The target is the zinc-dependent sulfurtransferase SufU.

Target sequence: MNGLDSLYQELILDHSKHPHGQGLSPEEGRTASSHQHNPMCGDDITLRVRVDEAGERIVDLSWEGSGCSISQASASMLAALIEEDGGEAGLPREDAVKLIDGFREALRSRGAIPLDEETFADAAALSGVSKFSARVKCAMLAWVALEDALARA

Starting minibinder sequence: DRRRVIEFTLREDGFEVYDDDEDDYYDYLEEVASLFYADFKVGRSPQAIARQLVADMSDITTEGSFRVRKYLDRDSGQRVLDITFDGRFRPQ

Co-folded model of the target and the binder:
Amino acid sequence: MNGLDSLYQELILDHSKHPHGQGLSPEEGRTASSHQHNPMCGDDITLRVRVDEAGERIVDLSWEGSGCSISQASASMLAALIEEDGGEAGLPREDAVKLIDGFREALRSRGAIPLDEETFADAAALSGVSKFSARVKCAMLAWVALEDALARA
Amino acid sequence: DRRRVIEFTLREDGFEVYDDDEDDYYDYLEEVASLFYADFKVGRSPQAIARQLVADMSDITTEGSFRVRKYLDRDSGQRVLDITFDGRFRPQ
């Protein structure tokens, strides 16, 4: 199975059809938004993050946009991961940055570095995407948006 | 490099890839088709899917064009998206 086996395809379809975190939350509290666009395929995402008063923890992540199945699934998988890892207290900003850095490294590896399921949960299904150069940008779009939004928050 | 025609048929219950010349890229084409199938299932427009096809095929082709045909299958009544890719494939 070369990267997109039937189990991973099912996860990608499920997240695309039933996205987590879709629908922008109100701009209440300490929020920042990022709009990212992939001109090659027309993918478009706006991602909004809310942090706690101290700016230390992500307490909400929401997004909206249109695009290919990979970009939609990746946004959904990211939203689910941040929510699960954060729990009630919210995910520390530095942990989110580590997730983003690790995801980028794997996606730019052309398949040399797999996404670890223990760390990335459902987003590990995107591990095989790194061999399709046009789809790497699709998979990264939401993660770049989160990185940008966090830098402003 | 060689000029080849690839036909991708996307249905609600699956997809097919037809390559009438060689199968040295067949595994790659099957994986690309699975990505288009996902795009089809989430309701991307035929033109957006075809545009993504050109981008996805650029790793293995030097040039290419596509033709898109959307119809209802006579036997099953399913929506069908038929994409014909005509391009020059890099030597392996």

All structures and binding effects described here are computed, not measured.

## Trial 1: Glu31Asp/Val42Arg

The starting design is the first reference. Its Glu31 forms a salt bridge with SufU's Lys131 and rests against Phe132, while its Val42 touches SufU's Ser16 and Ser69. All told, the Glu31Asp/Val42Arg variant is predicted to bind about as well, so the reference stays.

Asp31 keeps the salt bridge, and Arg42 adds hydrogen bonds to the target's Ser69 and Gly67 backbone. These may only repay the cost of stripping water from polar groups.

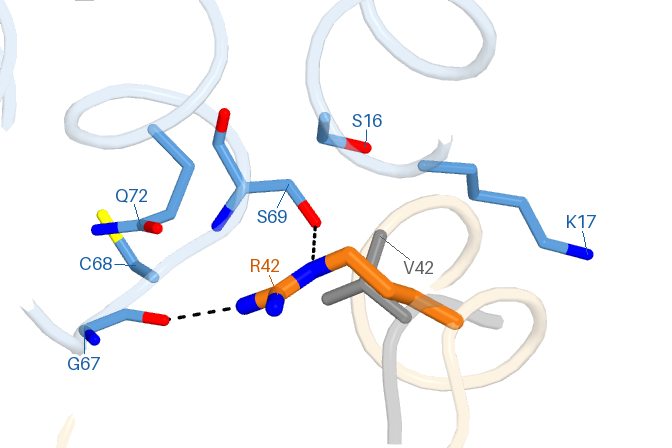
Val42Arg near SufU's Ser16, Gly67 and Ser69, with the old side chain gray, the new one orange and target residues blue. Each close-up shows one of several predicted models, with close polar atoms joined by dashes; only those that persist from model to model count as bonds in the text.

## Trial 2: Phe15Tyr/Glu31Asp/Arg44His

Glu31Asp now accompanies substitutions at Phe15, a strand residue grazing SufU's Gln9, and Arg44, a loop residue against SufU's Gly67 and Cys68. Predicted engagement of the target wanes.

Asp31 again holds its salt bridge, Tyr15 stays peripheral, and His44 hydrogen-bonds to the target's Gly67 backbone. These contacts do not explain the loss.

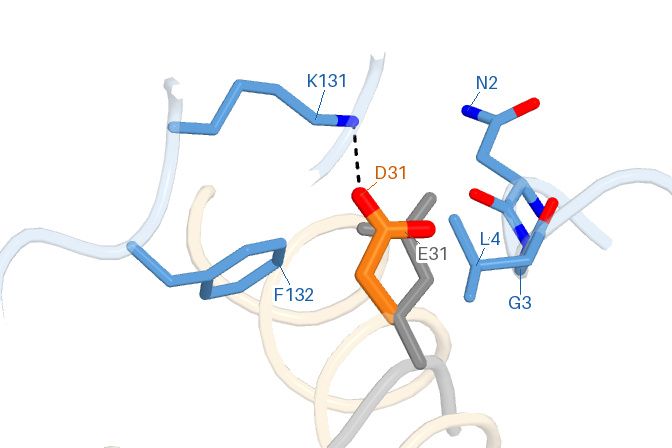
Glu31Asp near SufU's Gly3, Lys131 and Phe132.

## Trial 3: Lys41Gln/Arg44Leu

Lys41, on the binder's first helix, touches SufU's Leu13 and sits near the like charge of Lys17. Arg44 lies against SufU's Gly67 and Cys68. When Lys41Gln/Arg44Leu is introduced, the modelled complex is tighter, and this becomes the reference.

Gln41 still touches Leu13 and now hydrogen-bonds to Lys17, while Leu44 preserves the loop contacts. Trading repulsion for a hydrogen bond is a plausible reason, though this trial cannot separate the substitutions.

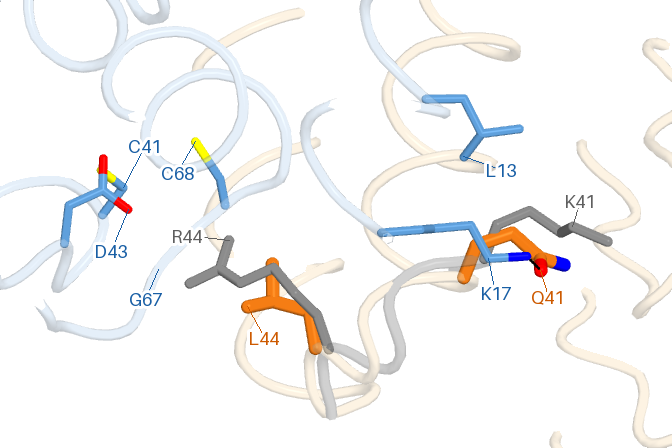
Lys41Gln/Arg44Leu near SufU's Leu13, Lys17, Gly67 and Cys68.

## Trial 4: Val32Leu/Asp39Tyr

On the same helix, Val32 touches SufU's Phe132. Asp39 hydrogen-bonds to the backbone and side chain of SufU's Ser69 and pairs with its Arg135. In the Val32Leu/Asp39Tyr variant, predicted recognition is far poorer than in the reference.

No reliable bound arrangement emerges. Bulky, neutral tyrosine probably cannot replace the carboxylate's interactions, but Leu32 may also contribute.

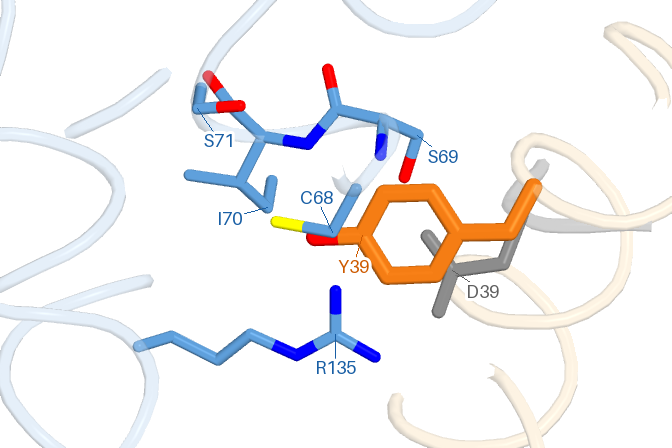
Asp39Tyr laid onto the reference pose, near SufU's Ser69 and Arg135.

## Trial 5: Ser34Phe

Ser34, also on the first helix, touches SufU's Gln9. Under Ser34Phe, computed affinity moves sharply upward, and the variant becomes the reference.

Phe34 spreads across Gln9, Ile12 and Leu13 on a target helix. Its ring likely buries a hydrophobic patch that serine is too small and polar to cover.

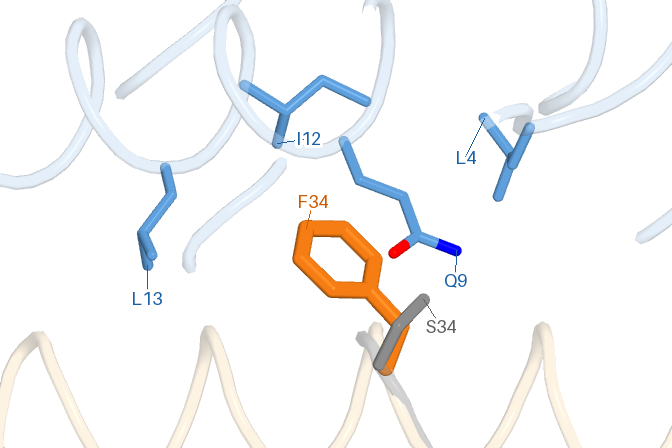
Ser34Phe near SufU's Gln9, Ile12 and Leu13.

## Trial 6: Ala38Tyr/Asp39Ala

Ala38 grazes SufU's Leu13 and Ser69, and neighbouring Asp39 holds SufU's Ser69 and Arg135. Introducing Ala38Tyr/Asp39Ala is expected to lower binding greatly.

The binder cannot be placed with confidence. Alanine lacks the carboxylate, and tyrosine may crowd the helix away from the target; either could account for the loss.

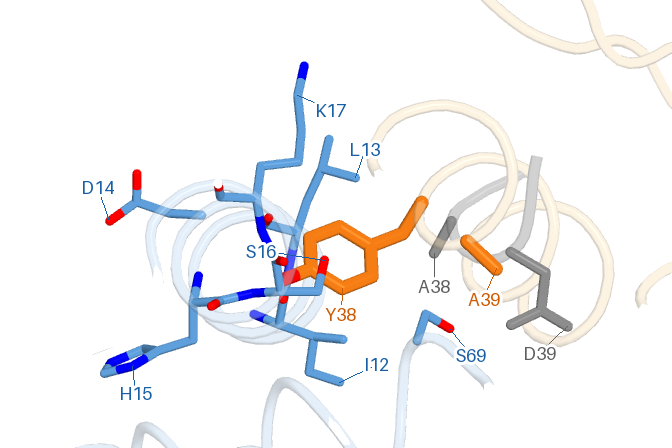
Ala38Tyr/Asp39Ala laid onto the reference pose, near SufU's Leu13, Ser16 and Ser69.

## Trial 7: Phe34Ser/Leu44Ser

Phe34 covers SufU's Gln9, Ile12 and Leu13, and Leu44 touches SufU's Cys68. All told, the Phe34Ser/Leu44Ser variant is predicted to bind far more weakly.

Both serines only skim the target. Given trial 5, losing the ring probably explains much of the drop.

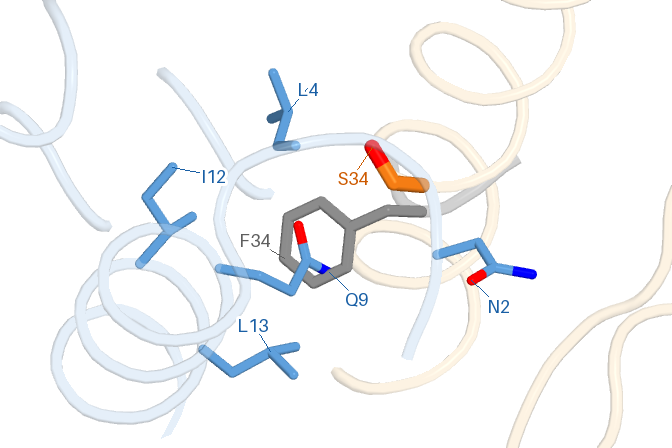
Phe34Ser near SufU's Gln9, Ile12 and Leu13.

## Trial 8: Glu31Trp/Leu35Ala/Gln52Ile

Glu31 pairs with SufU's Lys131, and Leu35 nestles among SufU's Leu4, Ile70, Phe132 and Arg135. Gln52, on the binder's second helix, also touches Arg135. Modelled engagement by this triple variant weakens.

Trp31 touches Phe132 without a salt bridge, Ala35 scarcely reaches the target, and Ile52 shifts to SufU's Cys41. Lost charge pairing and lost hydrophobic packing may both matter.

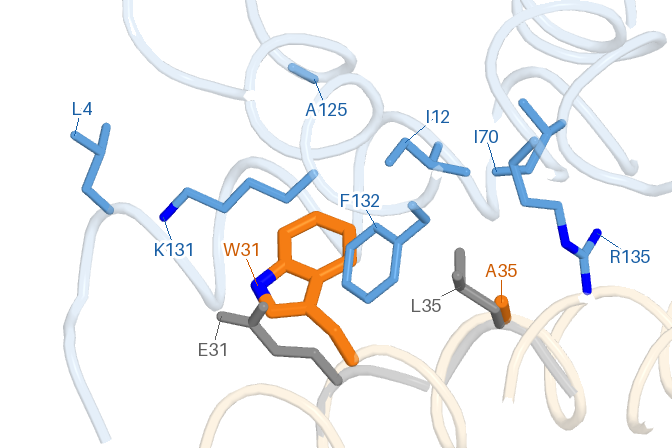
Glu31Trp/Leu35Ala near SufU's Ile70, Lys131, Phe132 and Arg135.

## Trial 9: Tyr28Trp/Ala38Ser/Asp56Glu

Tyr28 leans on SufU's Phe132, Ala38 grazes its Leu13 and Ser69, and Asp56 both lies against and pairs with its Arg135. When all three substitutions are introduced, the predicted complex is weaker.

Trp28 retains its contact, and Ser38 hydrogen-bonds to Ser69. Glu56 keeps only the salt bridge, while the binder's Asp59 loses its bond to the target's Ser133 backbone. The longer acid may disturb this region, though its effect is not isolated.

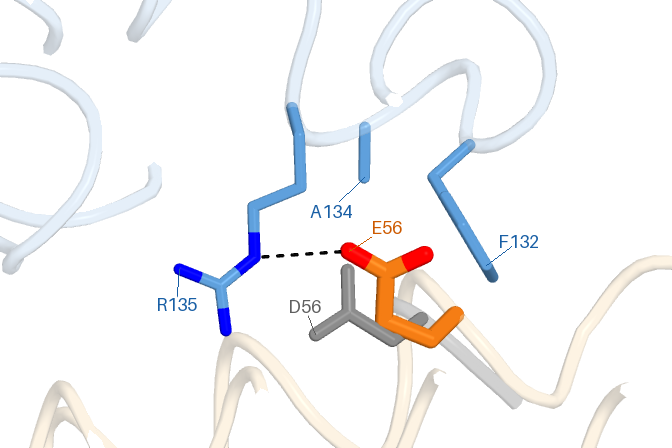
Asp56Glu near SufU's Phe132, Ala134 and Arg135.

## Trial 10: Leu44Arg

Leu44 touches SufU's Cys68. In the Leu44Arg variant, computed recognition roughly equals that of the reference, which stays.

Arg44 contacts the target's Gly67 and Cys68 and hydrogen-bonds to its Cys41 backbone. Since either residue serves, Gln41 probably supplies the gain in trial 3.

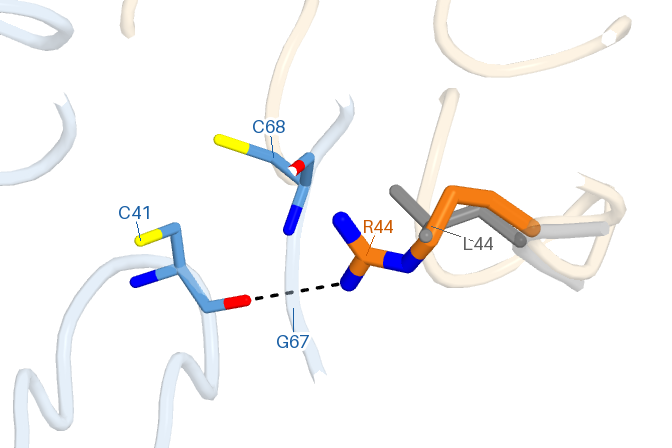
Leu44Arg near SufU's Cys41, Gly67 and Cys68.

## Trial 11: Ala55Ile/Asp56Val

On the second helix, Ala55 brushes SufU's Ala134, and Asp56 pairs with SufU's Arg135. Under Ala55Ile/Asp56Val, predicted affinity moves downward.

Neither new residue keeps a stable contact, and the binder's Gln52 and Asp59 lose interactions too. Removing the salt bridge may loosen this whole stretch.

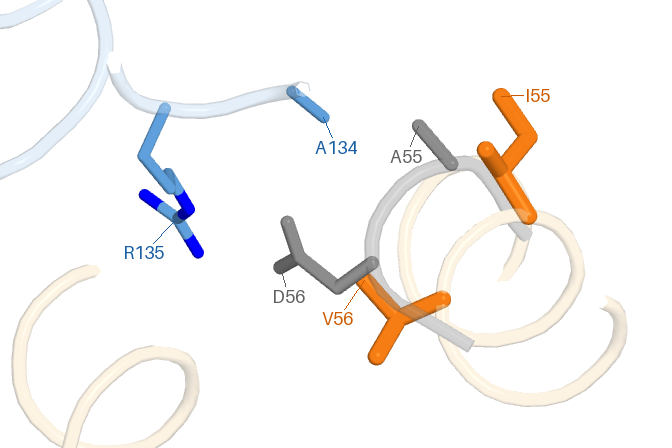
Ala55Ile/Asp56Val near SufU's Ala134 and Arg135.

## Trial 12: Glu31Asp/Phe34Val

Glu31 contacts SufU's Leu4, Lys131 and Phe132, while Phe34 spans SufU's Gln9, Ile12 and Leu13. Introducing Glu31Asp/Phe34Val is expected to lower binding steeply.

Asp31 loses Leu4 but keeps the salt bridge, and Val34 reaches only Gln9. Because Asp31 appears tolerated in trial 1, valine is the likelier cause: position 34 seems to need size as well as hydrophobicity.

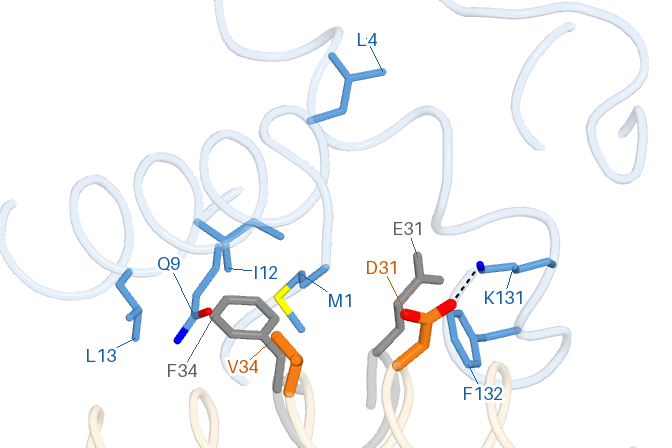
Glu31Asp/Phe34Val near SufU's Gln9, Ile12, Leu13 and Lys131.

## Trial 13: Tyr28Phe

Tyr28, on the first helix, rests against SufU's Phe132. All told, the Tyr28Phe variant is predicted to bind much the same, leaving the reference in place.

Phe28 makes the same contact, suggesting that the hydroxyl contributes little.

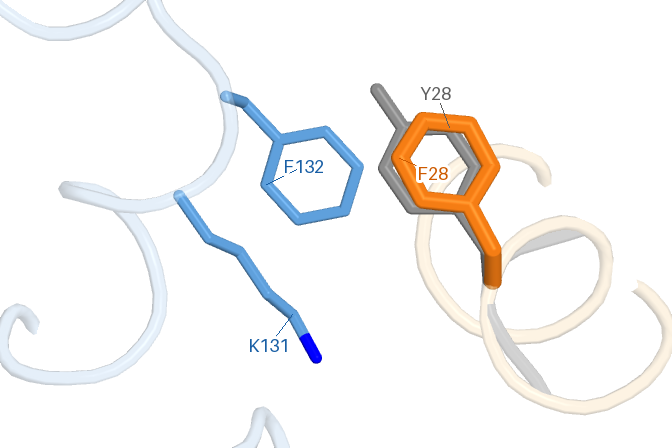
Tyr28Phe near SufU's Lys131 and Phe132.

## Trial 14: Ala38Gln/Gln52Arg

Ala38 lightly touches SufU's Leu13 and Ser69, and Gln52 lies against SufU's Arg135. Computed engagement by the Ala38Gln/Gln52Arg variant falls sharply.

Gln38 hydrogen-bonds to the target's Gln9 backbone. Arg52 gains a salt bridge with the target's Asp43 but brings positive charge close to Arg135. Repulsion there, or crowding at position 38, may outweigh the new bonds.

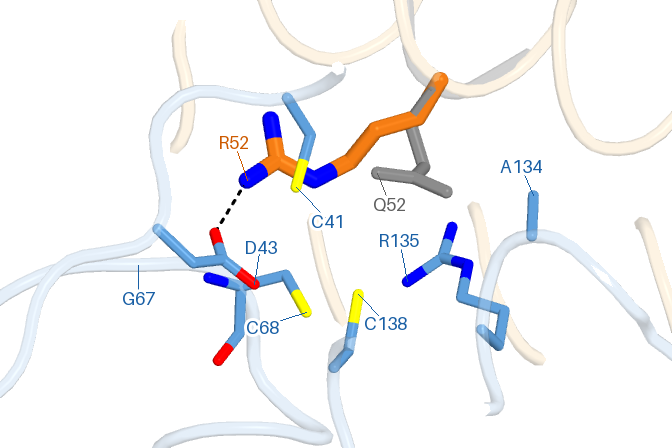
Gln52Arg near SufU's Cys41, Asp43, Cys68 and Arg135.

## Trial 15: Leu35Ile/Phe36Trp/Leu44Arg

Leu35 sits among SufU's Leu4, Ile70, Phe132 and Arg135, Phe36 grazes that arginine, and Leu44 touches SufU's Cys68. When Leu35Ile/Phe36Trp/Leu44Arg is introduced, the modelled complex is tighter, making this the reference.

Ile35 keeps those contacts except Leu4, Trp36 remains marginal, and Arg44 again bonds to the target's Cys41 backbone. Leu44Arg alone is neutral, which points toward positions 35 and 36 or the combination, but the contacts offer no clear explanation.

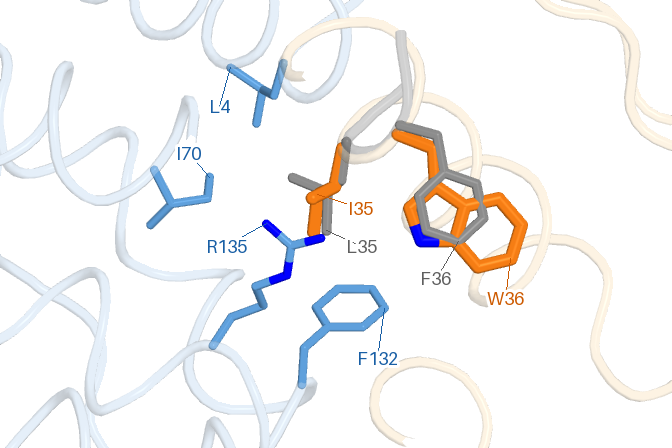
Leu35Ile/Phe36Trp near SufU's Ile70, Phe132 and Arg135.

## What SufU wants from a binder

The best design overall carries Ser34Phe/Leu35Ile/Phe36Trp/Lys41Gln and is predicted to bind far better than the start, through a confidently modelled interface.

Final sequence: DRRRVIEFTLREDGFEVYDDDEDDYYDYLEEVAFIWYADFQVGRSPQAIARQLVADMSDITTEGSFRVRKYLDRDSGQRVLDITFDGRFRPQ

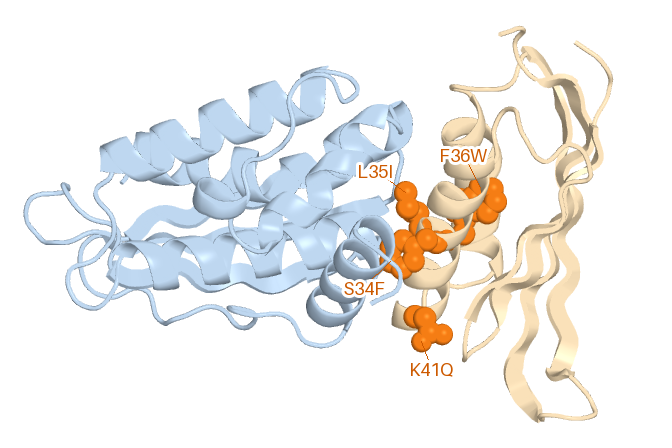
The final complex, with SufU pale blue, the binder pale orange and side chains that differ from the start as orange spheres.

The predictions favor a first helix with a large hydrophobic ring at position 34, facing SufU's Gln9 and Ile12. Around SufU's Phe132, they favor an aromatic at 28, an acid at 31 to pair with Lys131, and aliphatic residues at 32 and 35. Isoleucine at 35 does well alongside tryptophan at 36. On the polar side, they favor Asp39 and Asp56 against SufU's Arg135, with Asp39 also holding its Ser69, and neutral glutamine at 41 beside its Lys17. Binder position 44 accepts leucine or arginine.

The predictions argue against shrinking positions 34 or 35, removing the acids at 31, 39 or 56, enlarging Ala38, or placing positive charge at 41 or 52. Apart from position 34, these cautions rest on combined substitutions and are less certain.